Researcher: A histidine stands out at this site, the only one among its many leucines and polar residues. The target is an excisionase-family DNA binding domain from Corynebacterium.

Target sequence: MKDLQNGGATRDTSPAEEALLRLNSVLEAKDSPAPVDIFVQGTEQIIAIPREIAETLQKVLAIEAAGKSVRVVPEESEFTTQQAADFLNVSRPHVVKLIDEGSLPGYKVGSHRRVSLADLQKYKNERDASQCRAVAELTALSEDLELY

Starting minibinder: HIDFTTPPGRKIRRRMLKDLIRKNKALIKLVERTMKEFREEDGMINPIYDKQLKDLHAKDKKRVARLEGEL

The predicted pose of the binder on its target:
Amino acid sequence: MKDLQNGGATRDTSPAEEALLRLNSVLEAKDSPAPVDIFVQGTEQIIAIPREIAETLQKVLAIEAAGKSVRVVPEESEFTTQQAADFLNVSRPHVVKLIDEGSLPGYKVGSHRRVSLADLQKYKNERDASQCRAVAELTALSEDLELY
Amino acid sequence: HIDFTTPPGRKIRRRMLKDLIRKNKALIKLVERTMKEFREEDGMINPIYDKQLKDLHAKDKKRVARLEGEL
């Protein structure tokens, strides 16, 4: 973890940032839906990965370059209420409240509540958009009063 | 049109300042309510918007203090 922090200095780029820049260049140069070939030095093996996976790798490298942890889950993953709480950065009782009032779609698997990743992402995006709008409106009001 | 240095003009200016102070204080209450609502989501507000709200709150409070000093 210290290596990522040290690699963020003004003249030096982190390994993740450098890899991201190079991967971006390769993907722009090859505007083709064909698989992306990966060659590991010291081997004669070529690993062909789907272009979509190479594009996902770009996102992972960007997050890593920002010094953040990455967790990869299938888009159709089922989340427990605790996992949903971790995703939304709220308490587990709050997630249960959101499900019970219908703000967050949930369903049961046996006796346990579940929430899909898609519904969690939608809720989070709507919450962030709502916060953005609220701040923008207050800023506009403040600017109107500053014209005094 | 209005000469704010005359006795009638000074009263008009004072009324205008008091009205503006009232509007700014109402805005501060709205900002504070919004900060509370974000926290009542029992979680972390987006740090970008949290900082923007805090900066706005501080700016609006400074403006009220300036306006009150002009009374």

Modeller: The binder's 71 residues form two helices joined by a loop; residues numbered 88 and above, including that histidine, H94, are the target's. All structures and binding effects here are computed from a model's assessment of the interface, not measured.

Researcher: Each design is compared with the parent, the best so far. What does E70W do?

Modeller: Predicted binding is about the same, so the parent stays. Neither glutamate nor tryptophan keeps hold of the target from this end of helix 2.

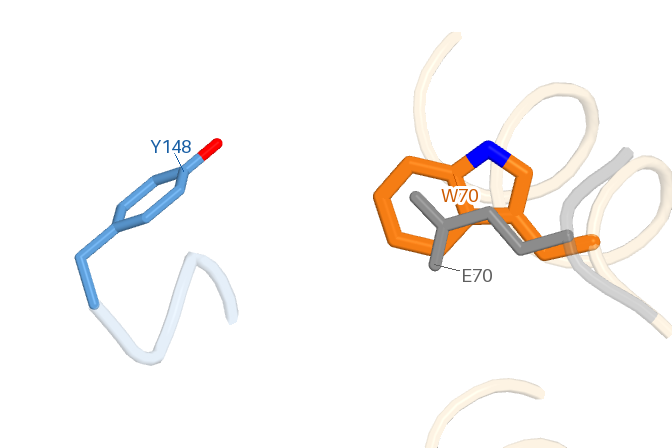
E70W is shown with target Y148, with the old side chain gray, the new one orange and the target blue. Dashes in these pictures mark polar contacts in a single prediction; the text counts only contacts that most of the models share.

Researcher: What about L17K with I45K?

Modeller: The calculation has no preference, and neither is kept. Position 17 in helix 1 stays off the interface, while loop position 45 goes from grazing Q131 to grazing N89. L30 gains packing on L138, but N46 loses its backbone hydrogen bond to Q131.

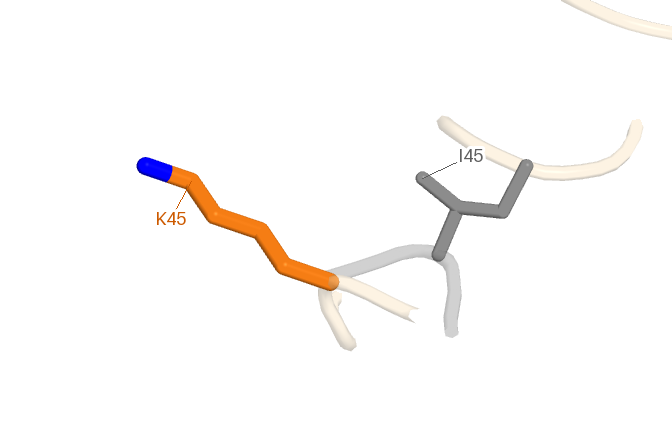
I45K is shown with the old binder laid onto the new pose and no target residue near enough to draw.

Researcher: And L20I, K23V and E40R in helix 1?

Modeller: They match the parent in silico and are left behind. Positions 20 and 23 still rest against Y148 and L145 respectively, suggesting that branched hydrocarbon side chains serve equally well. Position 40 only brushes H94 with either charge.

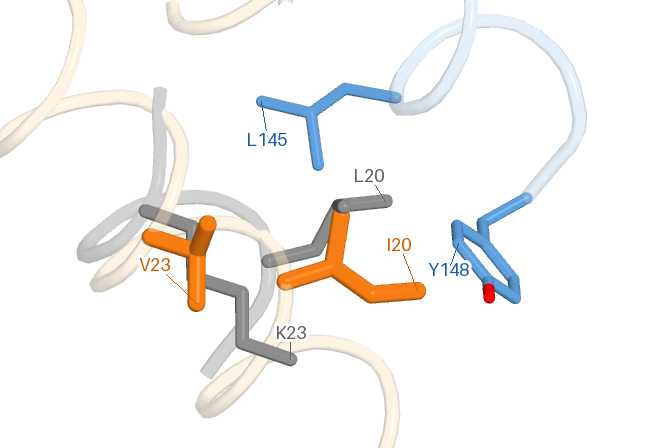
K23V and L20I appear with target L145 and Y148.

Researcher: How does L30R with D60L fare?

Modeller: Predicted binding is stronger, and this becomes the parent. In helix 1, L30 hardly reaches L138, whereas arginine lies against it and forms a salt bridge with E137. Its long stem and charged tip plausibly suit a leucine beside an acid. In helix 2, L60 gives up aspartate's hydrogen bond to S142. Neither substitution can be credited alone.

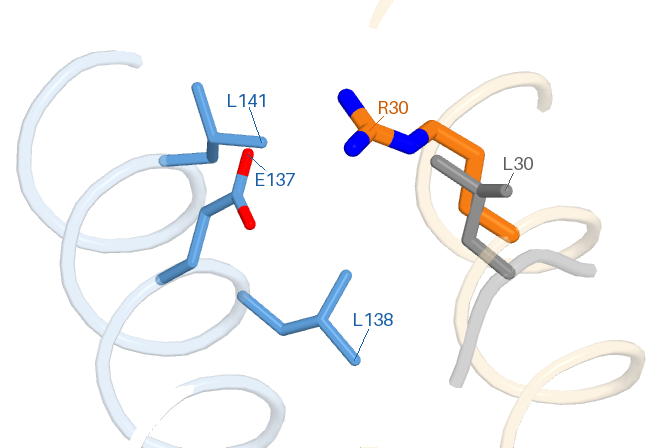
L30R is shown with target E137, L138 and L141.

Researcher: What happens with G43N in the loop?

Modeller: Predicted binding hardly moves, so glycine stays. Its backbone hydrogen bond to N89 gives way to glancing contacts with N89 and V90, and some helix packing disappears. The contacts don't explain why this costs so little.

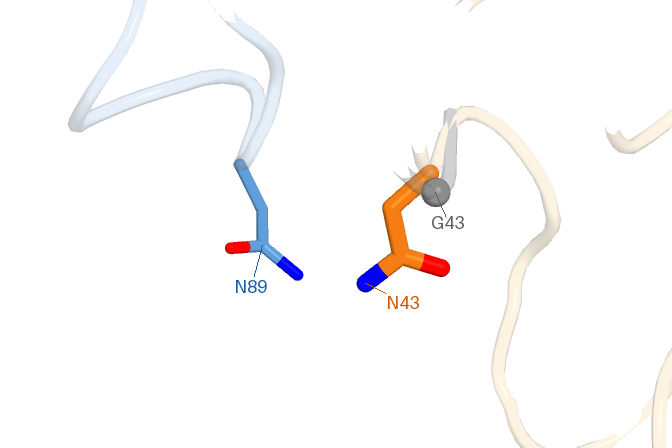
G43N appears with target N89.

Researcher: And E40Q?

Modeller: It is neither favored nor disfavored by the calculation, and is not adopted. Glutamate only skims H94 and glutamine has no lasting contact, so this charge seems dispensable.

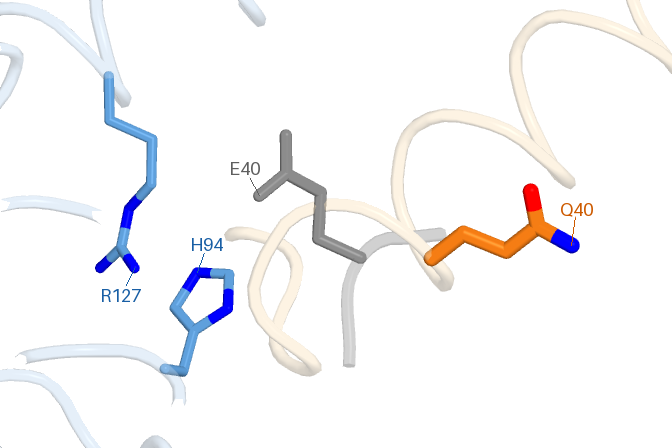
E40Q is shown with target H94 and R127.

Researcher: What comes of E41N, L56F and K59L together?

Modeller: That design underperforms in silico and is dropped. Position 41 remains marginal. In helix 2, F56 spreads beyond L138 to T139 and S142, while L59 loses the salt bridge to E146. The R30 bridge to E137 and an R63 hydrogen bond to S142 also go. Added packing may fail to repay these combined polar losses.

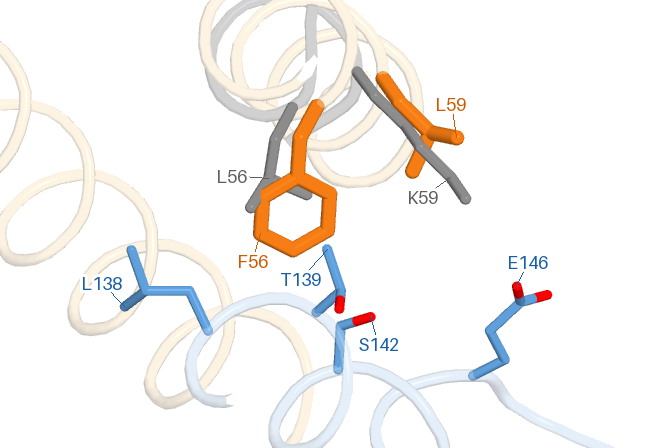
L56F and K59L appear with target L138, T139, S142 and E146.

Researcher: What about F38L, late in helix 1?

Modeller: Predicted binding is far stronger, making this the parent. Phenylalanine lies against Q131 and V135, while leucine keeps only Q131. Nearby, E41 and D42 gain backbone hydrogen bonds to H94, and D42 settles against R127, though M44 leaves Y123. This substitution alone accounts for the gain, perhaps because a smaller side chain lets the helix end seat better.

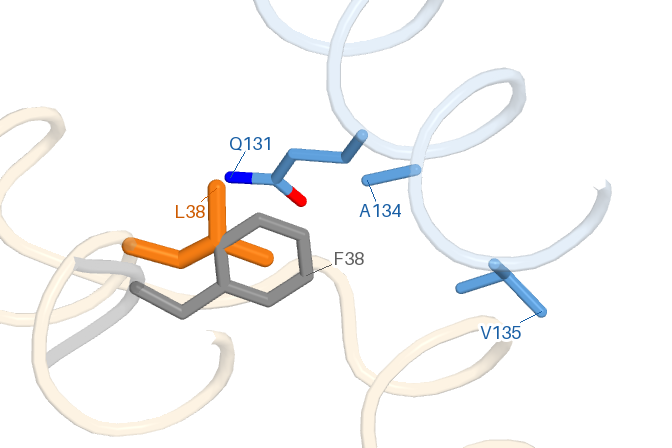
F38L is shown with target Q131, A134 and V135.

Researcher: And Y49E, L56V and R63N in helix 2?

Modeller: They are strongly disfavored by the calculation and discarded. E49 retains tyrosine's packing partners and adds a hydrogen bond to the C132 backbone, while position 56 shifts from L138 to T139. N63 loses arginine's hydrogen bonds to S142 and salt bridge to E146, and D42 lets go of H94, R127 and Q131. Short, neutral asparagine is a plausible culprit, but its effect isn't isolated.

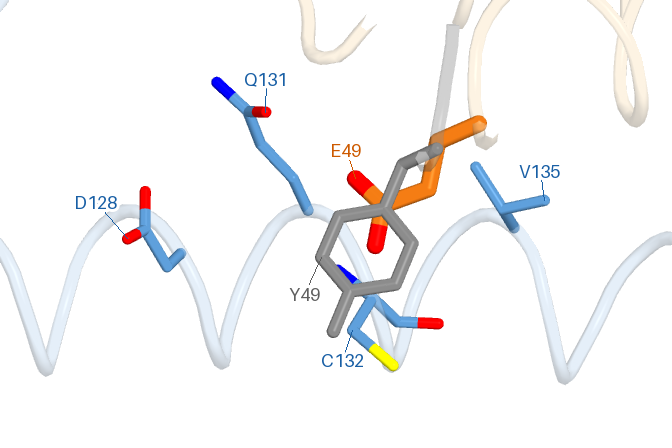
Y49E appears with target D128, Q131, C132 and V135.

Researcher: How do E32D, E41R and L53F fare?

Modeller: This design outperforms the parent in silico and replaces it. R41 keeps the backbone bond to H94 and adds a hydrogen bond to S130. In helix 2, L53 meets only V135, whereas phenylalanine's broad ring covers the nonpolar patch of A134, V135 and L138. Either could contribute; position 32 has no stable contact before or after.

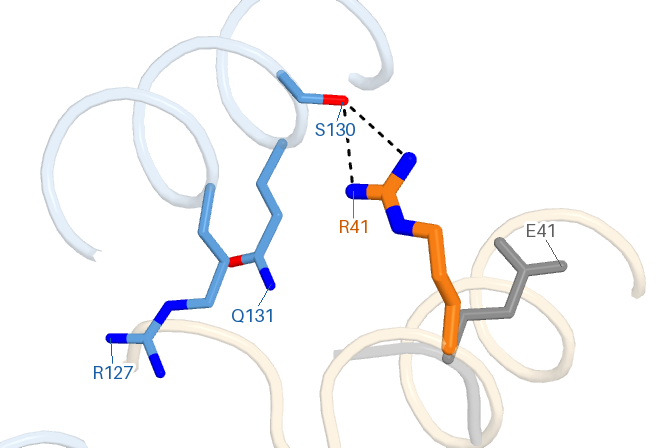
E41R is shown with target R127, S130 and Q131.

Researcher: What does L20A do?

Modeller: Predicted binding is essentially unchanged, and leucine stays. In this parent it merely brushes L145 and Y148, so there is probably little to lose when alanine falls out of reach.

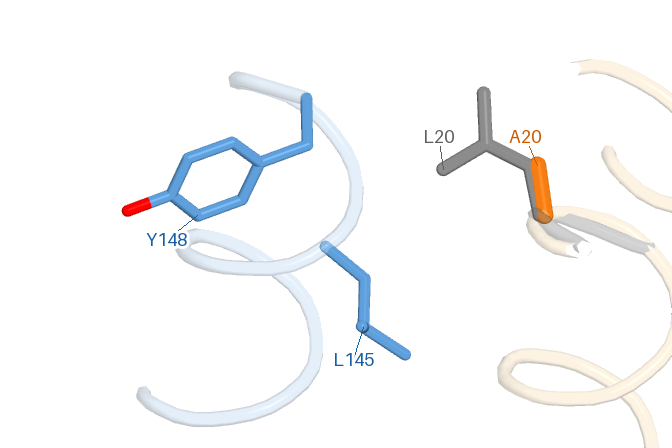
L20A appears with target L145 and Y148.

Researcher: And T34D, I45Y and F53Y?

Modeller: Predicted binding is far weaker, so the parent stands. D34 still meets L138 from helix 1, but puts a charge against a nonpolar side chain. Y53 retains only V135, and Y45 loses isoleucine's faint touch on Q131. R41 also loses its bonds to H94 and S130. Extra polarity at the hydrophobic patch may be responsible.

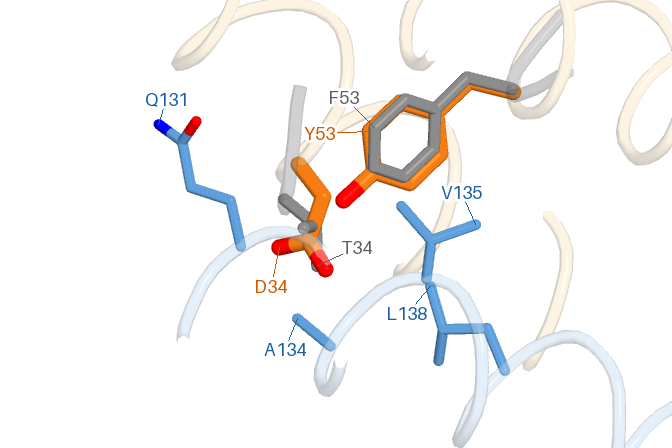
F53Y and T34D are shown with target Q131, A134, V135 and L138, with the old binder laid onto the new pose.

Researcher: What about N24T with M44I?

Modeller: The pair ties with the parent in silico and isn't carried forward. Position 24 grazes L145 either way. In the loop, isoleucine loses methionine's contact with R127 but preserves the packing on N89 and V90 and the backbone bond to Q131, which may be enough.

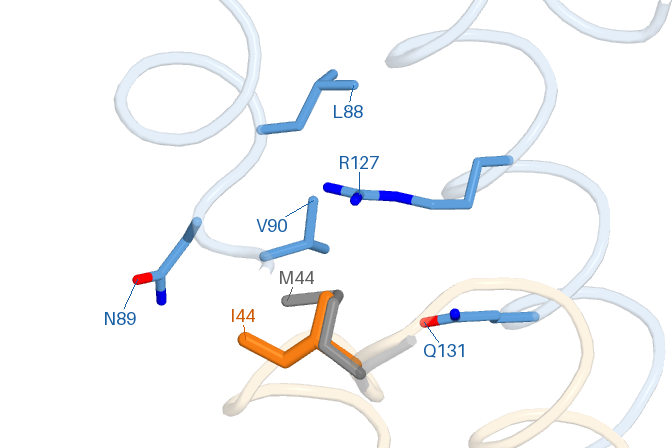
M44I appears with target L88, N89, V90, R127 and Q131.

Researcher: What happens with L27M, D42E and I45A?

Modeller: The calculation heavily disfavors them, and none is kept. M27 holds L141 and L145 but loses S142. The longer E42 keeps R127 and Q131 but loses the backbone bond to H94, while position 45 stays peripheral. The R30 salt bridge and V31 packing on L138 vanish too, suggesting that helix 1 sits differently.

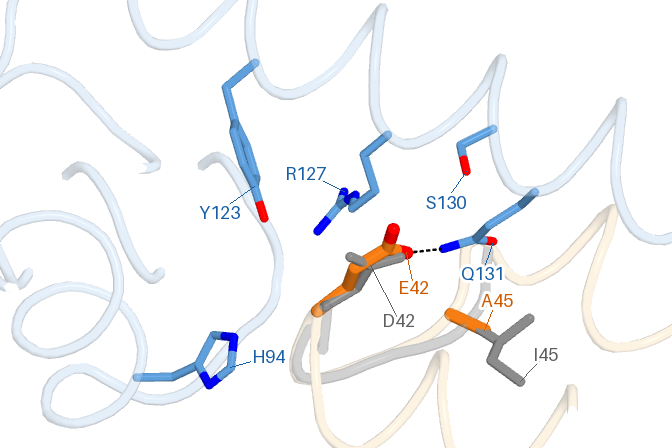
D42E and I45A are shown with target H94, Y123, R127, S130 and Q131.

Researcher: And K59H?

Modeller: There is no real change in predicted binding, so lysine remains. Histidine gives up the salt bridge to E146 and just skims S142. That bridge seems expendable, possibly because R63 also pairs with E146.

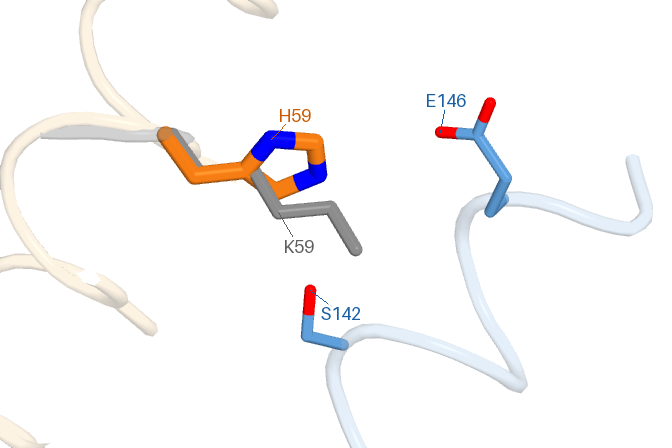
K59H appears with target S142 and E146.

Researcher: How about E40N, R41T and F53K?

Modeller: The design underperforms badly in silico and is set aside. It has no reliable placement on the target, so its contacts can't be read. In the parent, E40 is peripheral, R41 bonds to H94 and S130, and F53 covers the nonpolar patch. Lysine's charge could be costly to bury there, and threonine may be too short to reach S130.

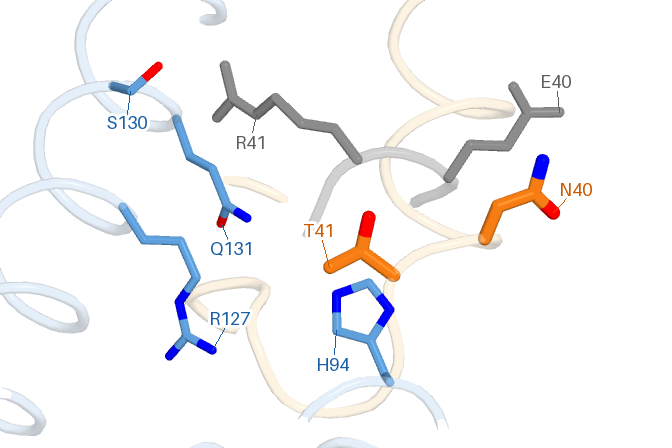
R41T and E40N are shown with target H94, R127, S130 and Q131, with the variant laid onto the parent's pose.

Researcher: What do D42L and N46L do?

Modeller: Predicted binding is weaker, and the parent is retained. Both positions keep their backbone bonds, and L46 adds packing on D128. But leucine at 42 cannot make aspartate's hydrogen bond to Q131, L38 leaves Q131, and R41 loses S130. This polar stretch of the target may prefer polar partners around the binder's turn.

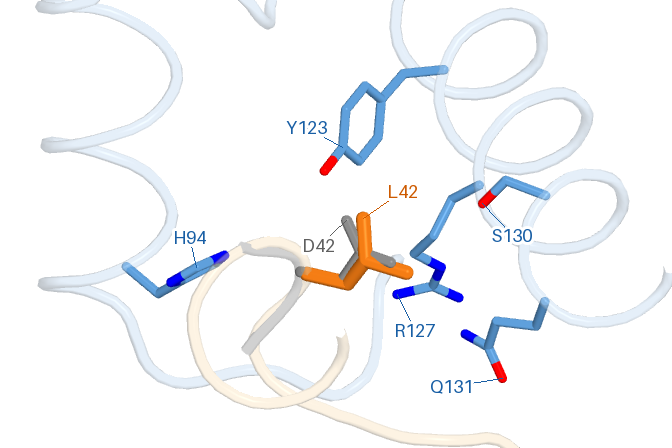
D42L appears with target H94, Y123, R127, S130 and Q131.

Researcher: And N46A, Y49P and F53L?

Modeller: They are sharply disfavored by the calculation and not adopted. Position 46 switches its backbone bond from Q131 to N89, P49 loses tyrosine's contacts with D128 and C132, and L53 reaches only V135. Proline, lacking a backbone amide hydrogen, may reshape the start of helix 2 and the adjoining loop, though the effects can't be separated.

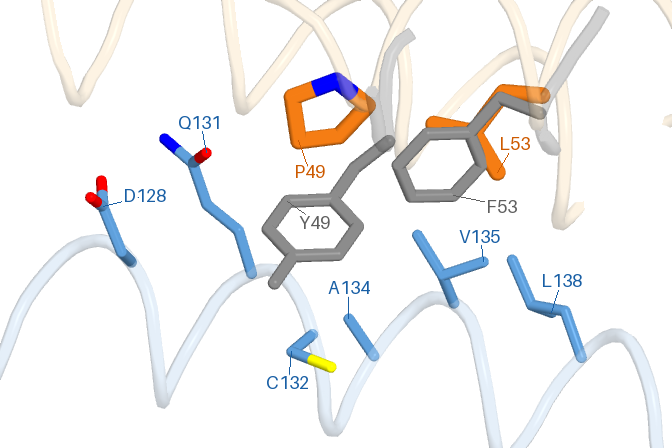
F53L and Y49P are shown with target D128, Q131, C132, A134, V135 and L138.

Researcher: Which design is best overall?

Modeller: It is the one carrying L30R, E32D, F38L, E41R, L53F and D60L. Its predicted binding is far stronger than the starting design's, and its interface is modelled with confidence.

Final sequence: HIDFTTPPGRKIRRRMLKDLIRKNKALIKRVDRTMKELRERDGMINPIYDKQFKDLHAKLKKRVARLEGEL

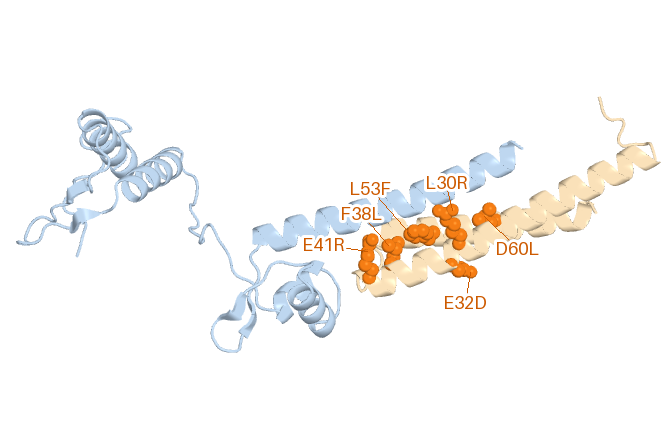
The final complex is shown with the target pale blue, the binder pale orange and the side chains that differ from the start as orange spheres.

Researcher: What does this target want from a binder?

Modeller: The predictions favor uncharged, mostly hydrophobic cover for the target's helical face from A134 to L145, supplied by binder L27, V31, T34, F53 and L56, with Y49 against D128, Q131 and C132. Alongside that strip, they favor designs with arginines at 30 and 63 reaching E137 and E146.

Near target H94 and Q131, the clearest preference is leucine over phenylalanine at 38. The favored turn offers hydrogen bonds from R41, D42 and the loop backbone, with a nonpolar side chain at 44 against N89 and V90. Positions 20, 40, 43, 59 and 70 tolerate the single substitutions tried.

The predictions argue against a charge at 34, polar groups at 53, proline at 49, a short neutral residue at 63, and glutamate or leucine at 42. Those warnings remain inferences, since each comes from substitutions made together.